Client: The target is an HNH nuclease domain-containing protein: MIGRPKWGGQVAKTLTSLTLATYGRVCHLCGRPGASTADHVIPRSRGGRDALDNLRPAHLSCNQSRGDMTLDEWFASHPLPSVVDLAPSRDW

The starting antibody Fv is: VH: QVQLVQSGAEVKKPGASVKVSCKAFGYTFTDYFIHWVRQAPGQGLEWVGWINPDNGFTRYAQKFQGRVTMTRDTSISTAYMELSRLRSDDTAVYYCARGSSDHLYGGLDYWGQGTMVTVSS VL: DIQMTQSPSSVSASVGDRVTIACQASQSVEAFLNWYQQRPGKAPQLLIYKASNLQSGVPSRFSGSGSGTDFTLTINSLQPEDFATYYCQQDLLLPLTFGGGTKLEIK

Modelled complex:
Amino acid sequence: MIGRPKWGGQVAKTLTSLTLATYGRVCHLCGRPGASTADHVIPRSRGGRDALDNLRPAHLSCNQSRGDMTLDEWFASHPLPSVVDLAPSRDW
Amino acid sequence: QVQLVQSGAEVKKPGASVKVSCKAFGYTFTDYFIHWVRQAPGQGLEWVGWINPDNGFTRYAQKFQGRVTMTRDTSISTAYMELSRLRSDDTAVYYCARGSSDHLYGGLDYWGQGTMVTVSS
Amino acid sequence: DIQMTQSPSSVSASVGDRVTIACQASQSVEAFLNWYQQRPGKAPQLLIYKASNLQSGVPSRFSGSGSGTDFTLTINSLQPEDFATYYCQQDLLLPLTFGGGTKLEIK
Repeated sequence: MIGRPKWGGQVAKTLTSLTLATYGRVCHLCGRPGASTADHVIPRSRGGRDALDNLRPAHLSCNQSRGDMTLDEWFASHPLPSVVDLAPSRDW
Repeated sequence: QVQLVQSGAEVKKPGASVKVSCKAFGYTFTDYFIHWVRQAPGQGLEWVGWINPDNGFTRYAQKFQGRVTMTRDTSISTAYMELSRLRSDDTAVYYCARGSSDHLYGGLDYWGQGTMVTVSS
Repeated sequence: DIQMTQSPSSVSASVGDRVTIACQASQSVEAFLNWYQQRPGKAPQLLIYKASNLQSGVPSRFSGSGSGTDFTLTINSLQPEDFATYYCQQDLLLPLTFGGGTKLEIK
């Protein structure tokens, strides 16, 4: 805690609603629908701001399991599902 | 397969507005974000913003806030970017590009061919 | 906003050369860094995502490395089609931001 108010109350509710409305309900931590919380991209304990640009949708369980890991730490043990795409149509 | 096809070049006077379209083919339009990126002649790439086609919600770079509106029509798999109060320094090629909603972090994997917007008096 | 700085801004090289392009972020972007190739008159094309993953269909002579603030794109054994401009771009935080570009020219 670096002298900031705790994450909670009306501010957290408002920012959570905005996050889900803005980014949708696909959890950024597991790639599956049903997100109901906002997760800090850069965690608060690592200096992350309480701002929409630093918030993404997440399941409560994923959010809690992540804790204050960096996304690199999280994805090292929780890889996102492969992006299923059609054969590339790019000119290489 | 996956393809983004943009509307044709536009020539506008300062103070006017322009609306560029981007039609998606070969994938489920509502599953992927559409980003808009511009490039002034001889210059680098600049992110303008994005729209989530599933719900119509947007984020814009602060530089464009108040002048840009991004919309979509899911019935024809088409995204739009409208830029108002045009100035000569808005002269650029405007690209639409697909971003993965499944990864959120997987880059812009398919790009439209670009739409040249020229603003001159 | 996270500022991305590329160096050099241009480089002259010959077919068969090895070229290295650097990208620095103003703060850690972890591994959330992408590389694009743009040939003259064409749209950019995704080359590498998440620092080191080659996009499908990209030749193996391209590779990416780095994490945090310092990233490198390497092209081994340049081919004539590789003469283009290369951009890095971070997607950890909004707004998405691009480097200024590195133009690779024939010597």

Consultant: All structures and binding effects here are computed estimates, which only experiments could confirm.

Client: Numbering each chain sequentially, with H: for heavy, L: for light and no prefix for the target, what does H:H103→R do?

Consultant: This CDR-H3 histidine rests against target L80 and hydrogen-bonds to the backbone of P81. The mutant comes out level in the prediction, so the starting design remains the template, our best so far. Arginine keeps L80 and trades the hydrogen bond for contact with V83, apparently an even exchange.

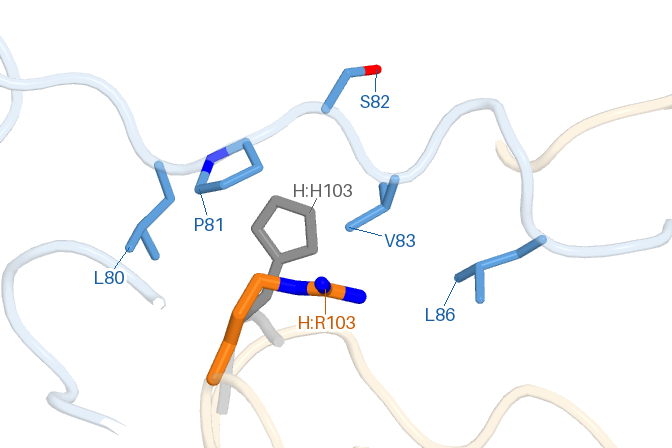
H:H103→R near target L80, P81 and V83, with the old side chain gray, the new one orange and target residues blue. These views use one predicted model apiece and draw its polar contacts as dashes; only those that persist from model to model count as bonds in the text.

Client: What about L:L92→G in CDR-L3?

Consultant: The leucine lies against target V41, and its backbone hydrogen-bonds to R56. Glycine is predicted to bind far more weakly. No reliable pose emerges, so the reason is an inference: removing the side chain probably sacrifices hydrophobic contact and loosens the loop.

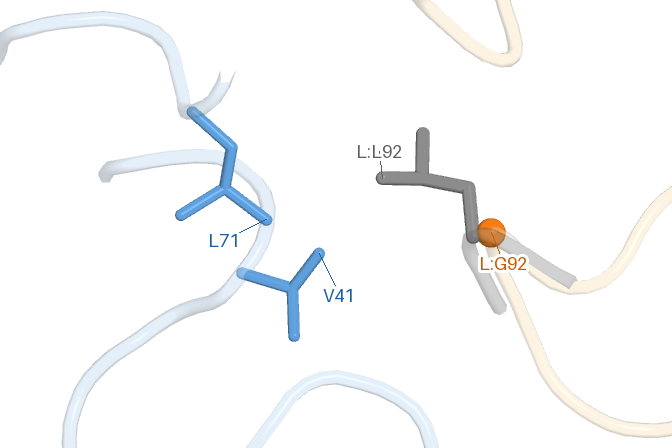
L:L92→G laid onto the template's pose, beside target V41 and L71.

Client: And L:Q55→E?

Consultant: This CDR-L2 glutamine has no consistent partner on the target. Predicted binding is essentially unchanged, and the template stays. Glutamate gains a hydrogen bond to target S89, which may be worth little in competition with water.

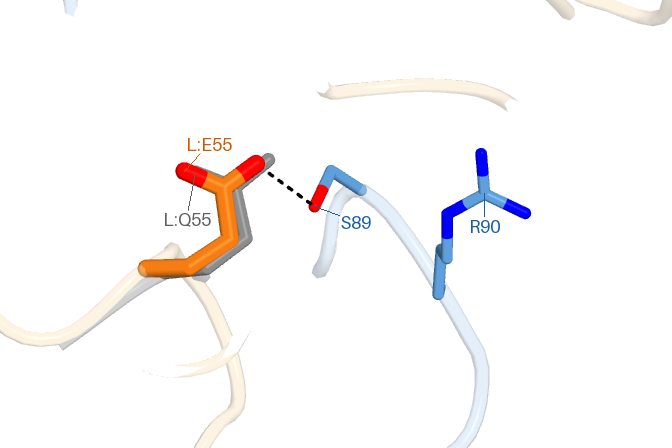
L:Q55→E with target S89 and R90.

Client: How does H:Y105→L fare?

Consultant: The CDR-H3 tyrosine hydrogen-bonds to target H28 and packs against both H28 and L71. The mutant is a much poorer predicted binder. It cannot be placed on the target with confidence, but a short, branched leucine may fail to fill the space the ring occupies.

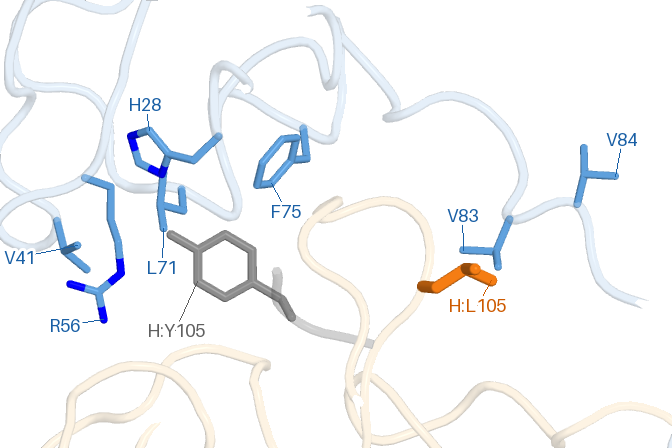
H:Y105→L laid onto the template's pose, near target H28, L71 and F75.

Client: What happens with L:A31→S?

Consultant: The CDR-L1 alanine hydrogen-bonds to target D72 through its backbone. Serine comes out far ahead in the prediction, and this mutant becomes the template. The backbone bond survives, and the new hydroxyl also bonds to D72. A small donor already held beside a carboxylate probably gains that interaction with little rearrangement.

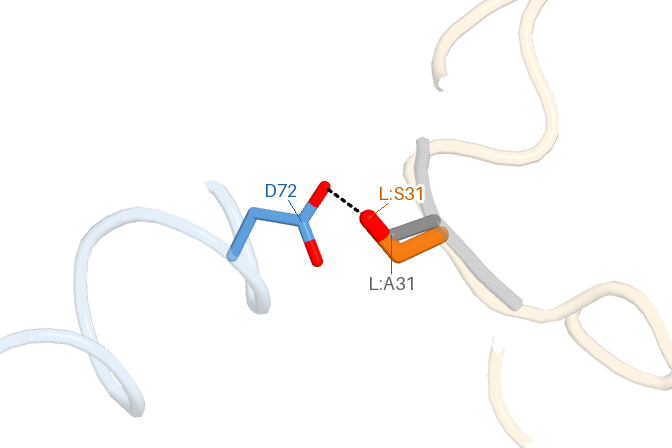
L:A31→S beside target D72.

Client: What does H:N52→I do to that template?

Consultant: There, the CDR-H2 asparagine hydrogen-bonds to the backbone of target T22. The replacement is expected to hurt and is dropped. Isoleucine touches Y23, but its side chain cannot hydrogen-bond. Nearby, H:W50 loses T22 and H:N55 loses its bond to the A21 backbone. That disruption seems to outweigh new contacts elsewhere with target R56 and S89.

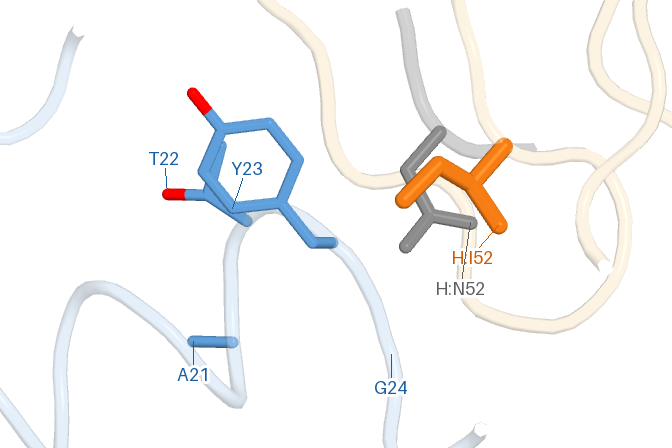
H:N52→I with target A21, T22, Y23 and G24.

Client: And H:W50→K, in the same CDR?

Consultant: The tryptophan sits against target T22 and Y23. The prediction is about even, so tryptophan stays. Lysine still reaches Y23, plausibly through its hydrocarbon stem. H:F57 loses T22, but H:R59 picks it up and H:N52 bonds to the A21 backbone, so the neighbors may compensate for the missing ring.

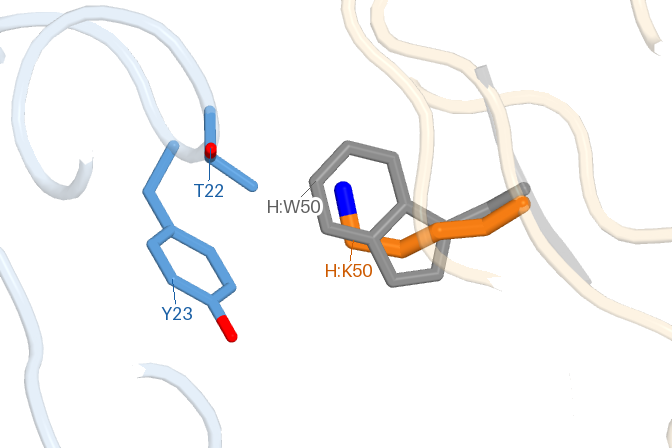
H:W50→K beside target T22 and Y23.

Client: What about L:S56→K?

Consultant: This CDR-L2 serine only grazes target S89 and W92. Lysine is expected neither to help nor to hurt, and is not kept. It reaches the backbone of D85 with a hydrogen bond, though restraining such a flexible side chain may cancel the benefit.

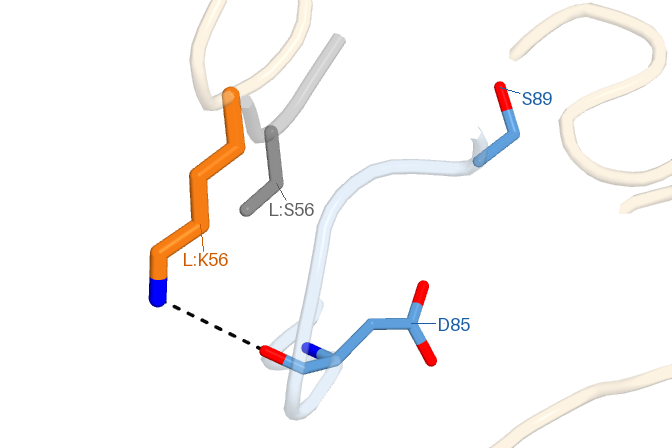
L:S56→K with target D85 and S89.

Client: How does H:D102→P compare?

Consultant: The CDR-H3 aspartate makes only glancing contact with target V26. The mutant is predicted to bind more tightly and becomes the template. Proline settles against Y23, while H:R59 gains contact with T22. Removing an unpaired charge from beside nonpolar residues is a plausible reason, and proline may also steady the loop.

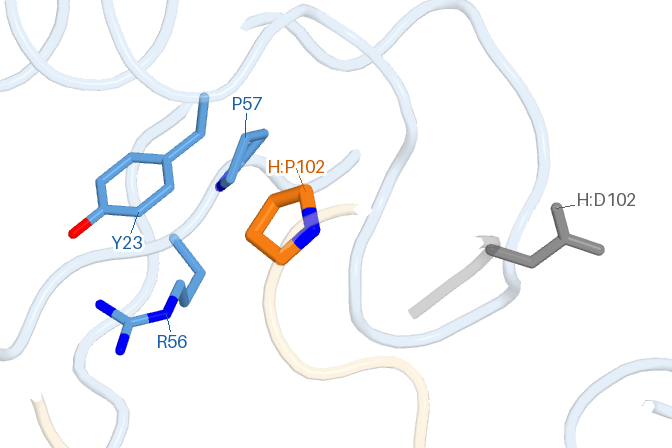
H:D102→P near target Y23, R56 and P57, with the old binder laid onto the new pose.

Client: Back in CDR-L2, what does L:Q55→L give?

Consultant: The glutamine still lacks a lasting target contact. This mutant ties with the template in the prediction and is set aside. Leucine meets target P88 and L:Y49 meets V83, while H:W50 loses T22. Since neither glutamate nor leucine shifts the outcome, this position seems peripheral.

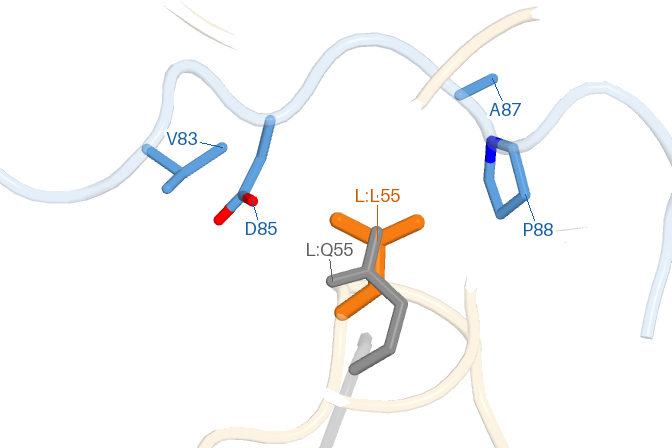
L:Q55→L near target V83, D85, A87 and P88.

Client: And H:F57→G?

Consultant: The CDR-H2 phenylalanine lies against target A21 and T22. The mutant is a far better predicted binder and takes over as the template. Glycine hardly reaches those residues, but H:N52 now hydrogen-bonds to the backbone of Y23. Less bulk, or glycine's extra backbone freedom, may let the loop fit the target's main chain better.

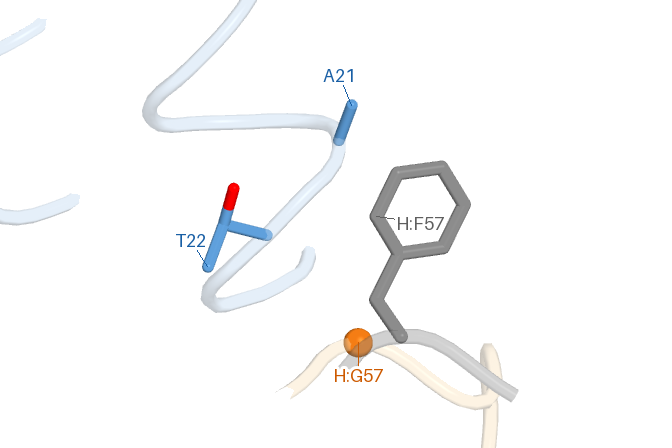
H:F57→G beside target A21 and T22.

Client: What follows from H:N52→D?

Consultant: The asparagine supplies that bond to the target Y23 backbone. Aspartate comes out far behind in the prediction. It merely brushes T22, Y23 and G24, and both H:W50 and H:R59 lose T22. Despite its similar shape, aspartate lacks asparagine's hydrogen-bond donor, as isoleucine does, and its charge may sit badly near backbone carbonyls.

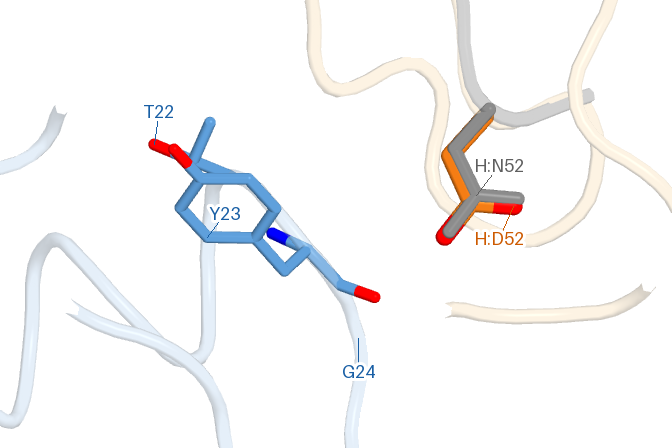
H:N52→D with target T22, Y23 and G24.

Client: What about H:Y105→M?

Consultant: In this template, the tyrosine hydrogen-bonds to target H28 and contacts H28, L71 and F75. Predicted binding holds roughly steady, so tyrosine remains. Methionine keeps only F75, H:L104 loses Y23 and L:L92 loses its bond to R56, but H:P102 gains V26, H28 and P57. The bond to H28 therefore looks dispensable here. Flexible methionine may fit where branched leucine does not, although the two mutants come from different templates.

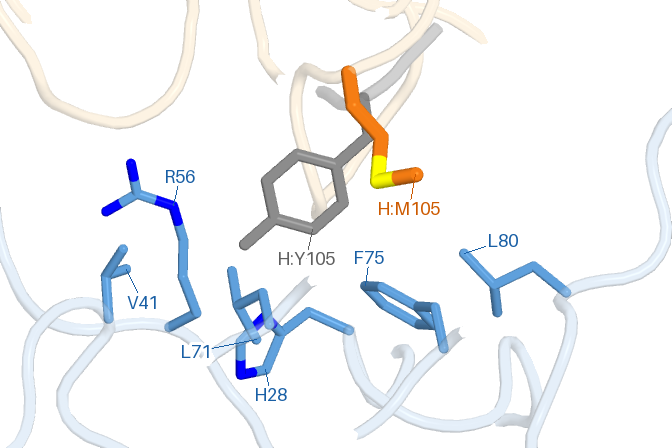
H:Y105→M near target H28, L71 and F75.

Client: How does H:D109→I turn out?

Consultant: This aspartate at the base of CDR-H3 has no regular contact with the target. The prediction scarcely moves, and the template stands. Isoleucine finds no partner either, which probably explains the indifference.

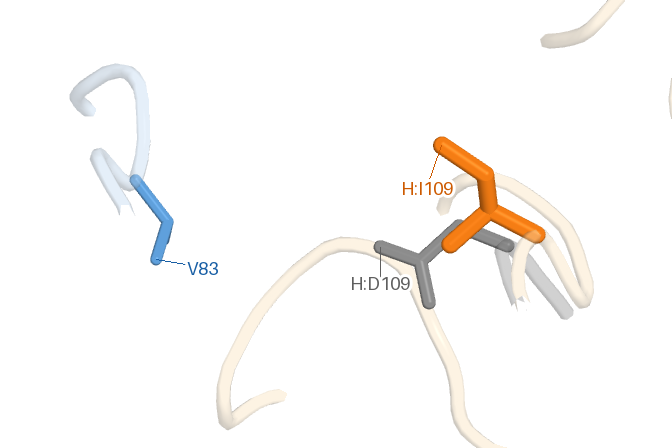
H:D109→I with target V83.

Client: And L:L94→R?

Consultant: The CDR-L3 leucine nestles against target Y23 and D53. The mutant is predicted to bind more weakly. Arginine keeps D53 and adds a backbone-to-backbone hydrogen bond there, but forms no salt bridge. It also gives up Y23 and brings positive charge close to target R56, while H:R59 loses T22. Lost packing and repulsion are the likely costs.

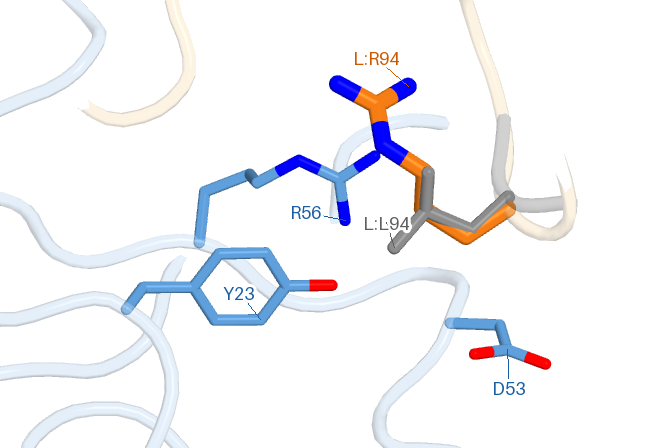
L:L94→R among target Y23, D53 and R56.

Client: What does H:D31→T do?

Consultant: The CDR-H1 aspartate makes no persistent target contact. The mutant is a comparable predicted binder and is not carried forward. H:P102 gains contact with V26, but threonine itself engages nothing steadily, suggesting that this position matters little.

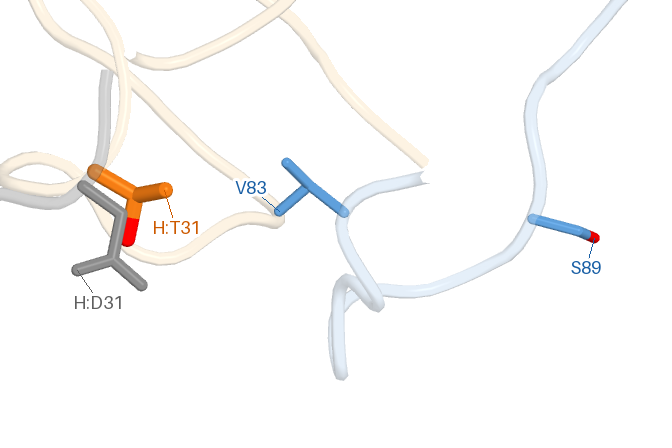
H:D31→T with target V83 and S89.

Client: And H:P102→Y?

Consultant: In the current template, the proline only skims target V26. Tyrosine comes out level in the prediction, so proline stays. The larger ring reaches V26, G31 and L80 without any evident benefit. That two such different residues serve equally suggests the earlier gain owes more to removing aspartate than to proline's rigidity.

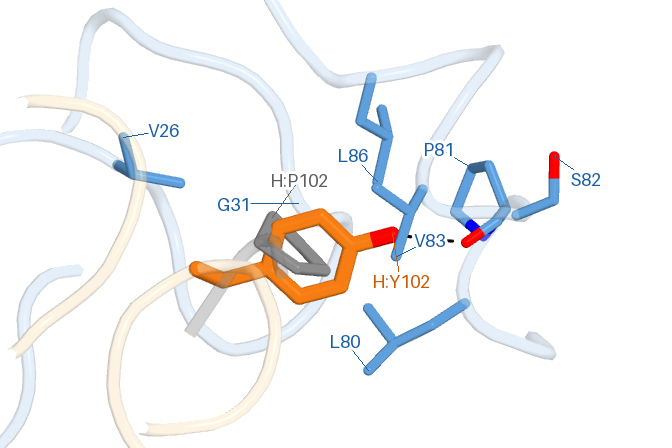
H:P102→Y near target V26, G31 and L80.

Client: Which design is best overall?

Consultant: The template carrying L:A31→S, H:D102→P and H:F57→G. It has a confidently modelled interface and is predicted to bind far more tightly than the start: VH: QVQLVQSGAEVKKPGASVKVSCKAFGYTFTDYFIHWVRQAPGQGLEWVGWINPDNGGTRYAQKFQGRVTMTRDTSISTAYMELSRLRSDDTAVYYCARGSSPHLYGGLDYWGQGTMVTVSS VL: DIQMTQSPSSVSASVGDRVTIACQASQSVESFLNWYQQRPGKAPQLLIYKASNLQSGVPSRFSGSGSGTDFTLTINSLQPEDFATYYCQQDLLLPLTFGGGTKLEIK

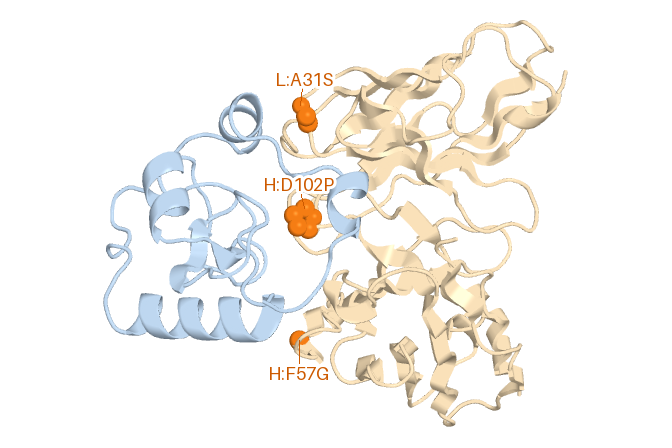
The whole final complex, with the target pale blue, the binder pale orange and side chains that differ from the start as orange spheres.

Client: So what does this target want from a binder?

Consultant: Around target A21 to Y23, the predictions favor hydrogen bonds to the backbone alongside nonpolar packing. The neutral amides H:N52 and H:N55 supply the bonds, while H:F33, H:W50, H:L104 and L:L94 surround Y23 and H:R59 forms a salt bridge with D53. Glycine is preferred to phenylalanine at H:57, and an uncharged residue to aspartate at H:102. Lysine is tolerated at H:50.

Around target L71, D72 and F75, they favor a small hydroxyl at L:31 to bond with D72, and a long, largely nonpolar side chain at H:105, either tyrosine or methionine. L:F32 packs here too, and L:E30 bonds to the target backbone, though neither is tested by a replacement. The leucines L:L92 and L:L93 cover the hydrophobic patch at V41 and I42.

The predictions argue against isoleucine or aspartate at H:52, glycine at L:92, leucine at H:105, and a positive charge at L:94 near target R56. Extra contacts toward target V83 to S89 bring no clear gain, so the fit of the central loops appears to matter more than a wider footprint.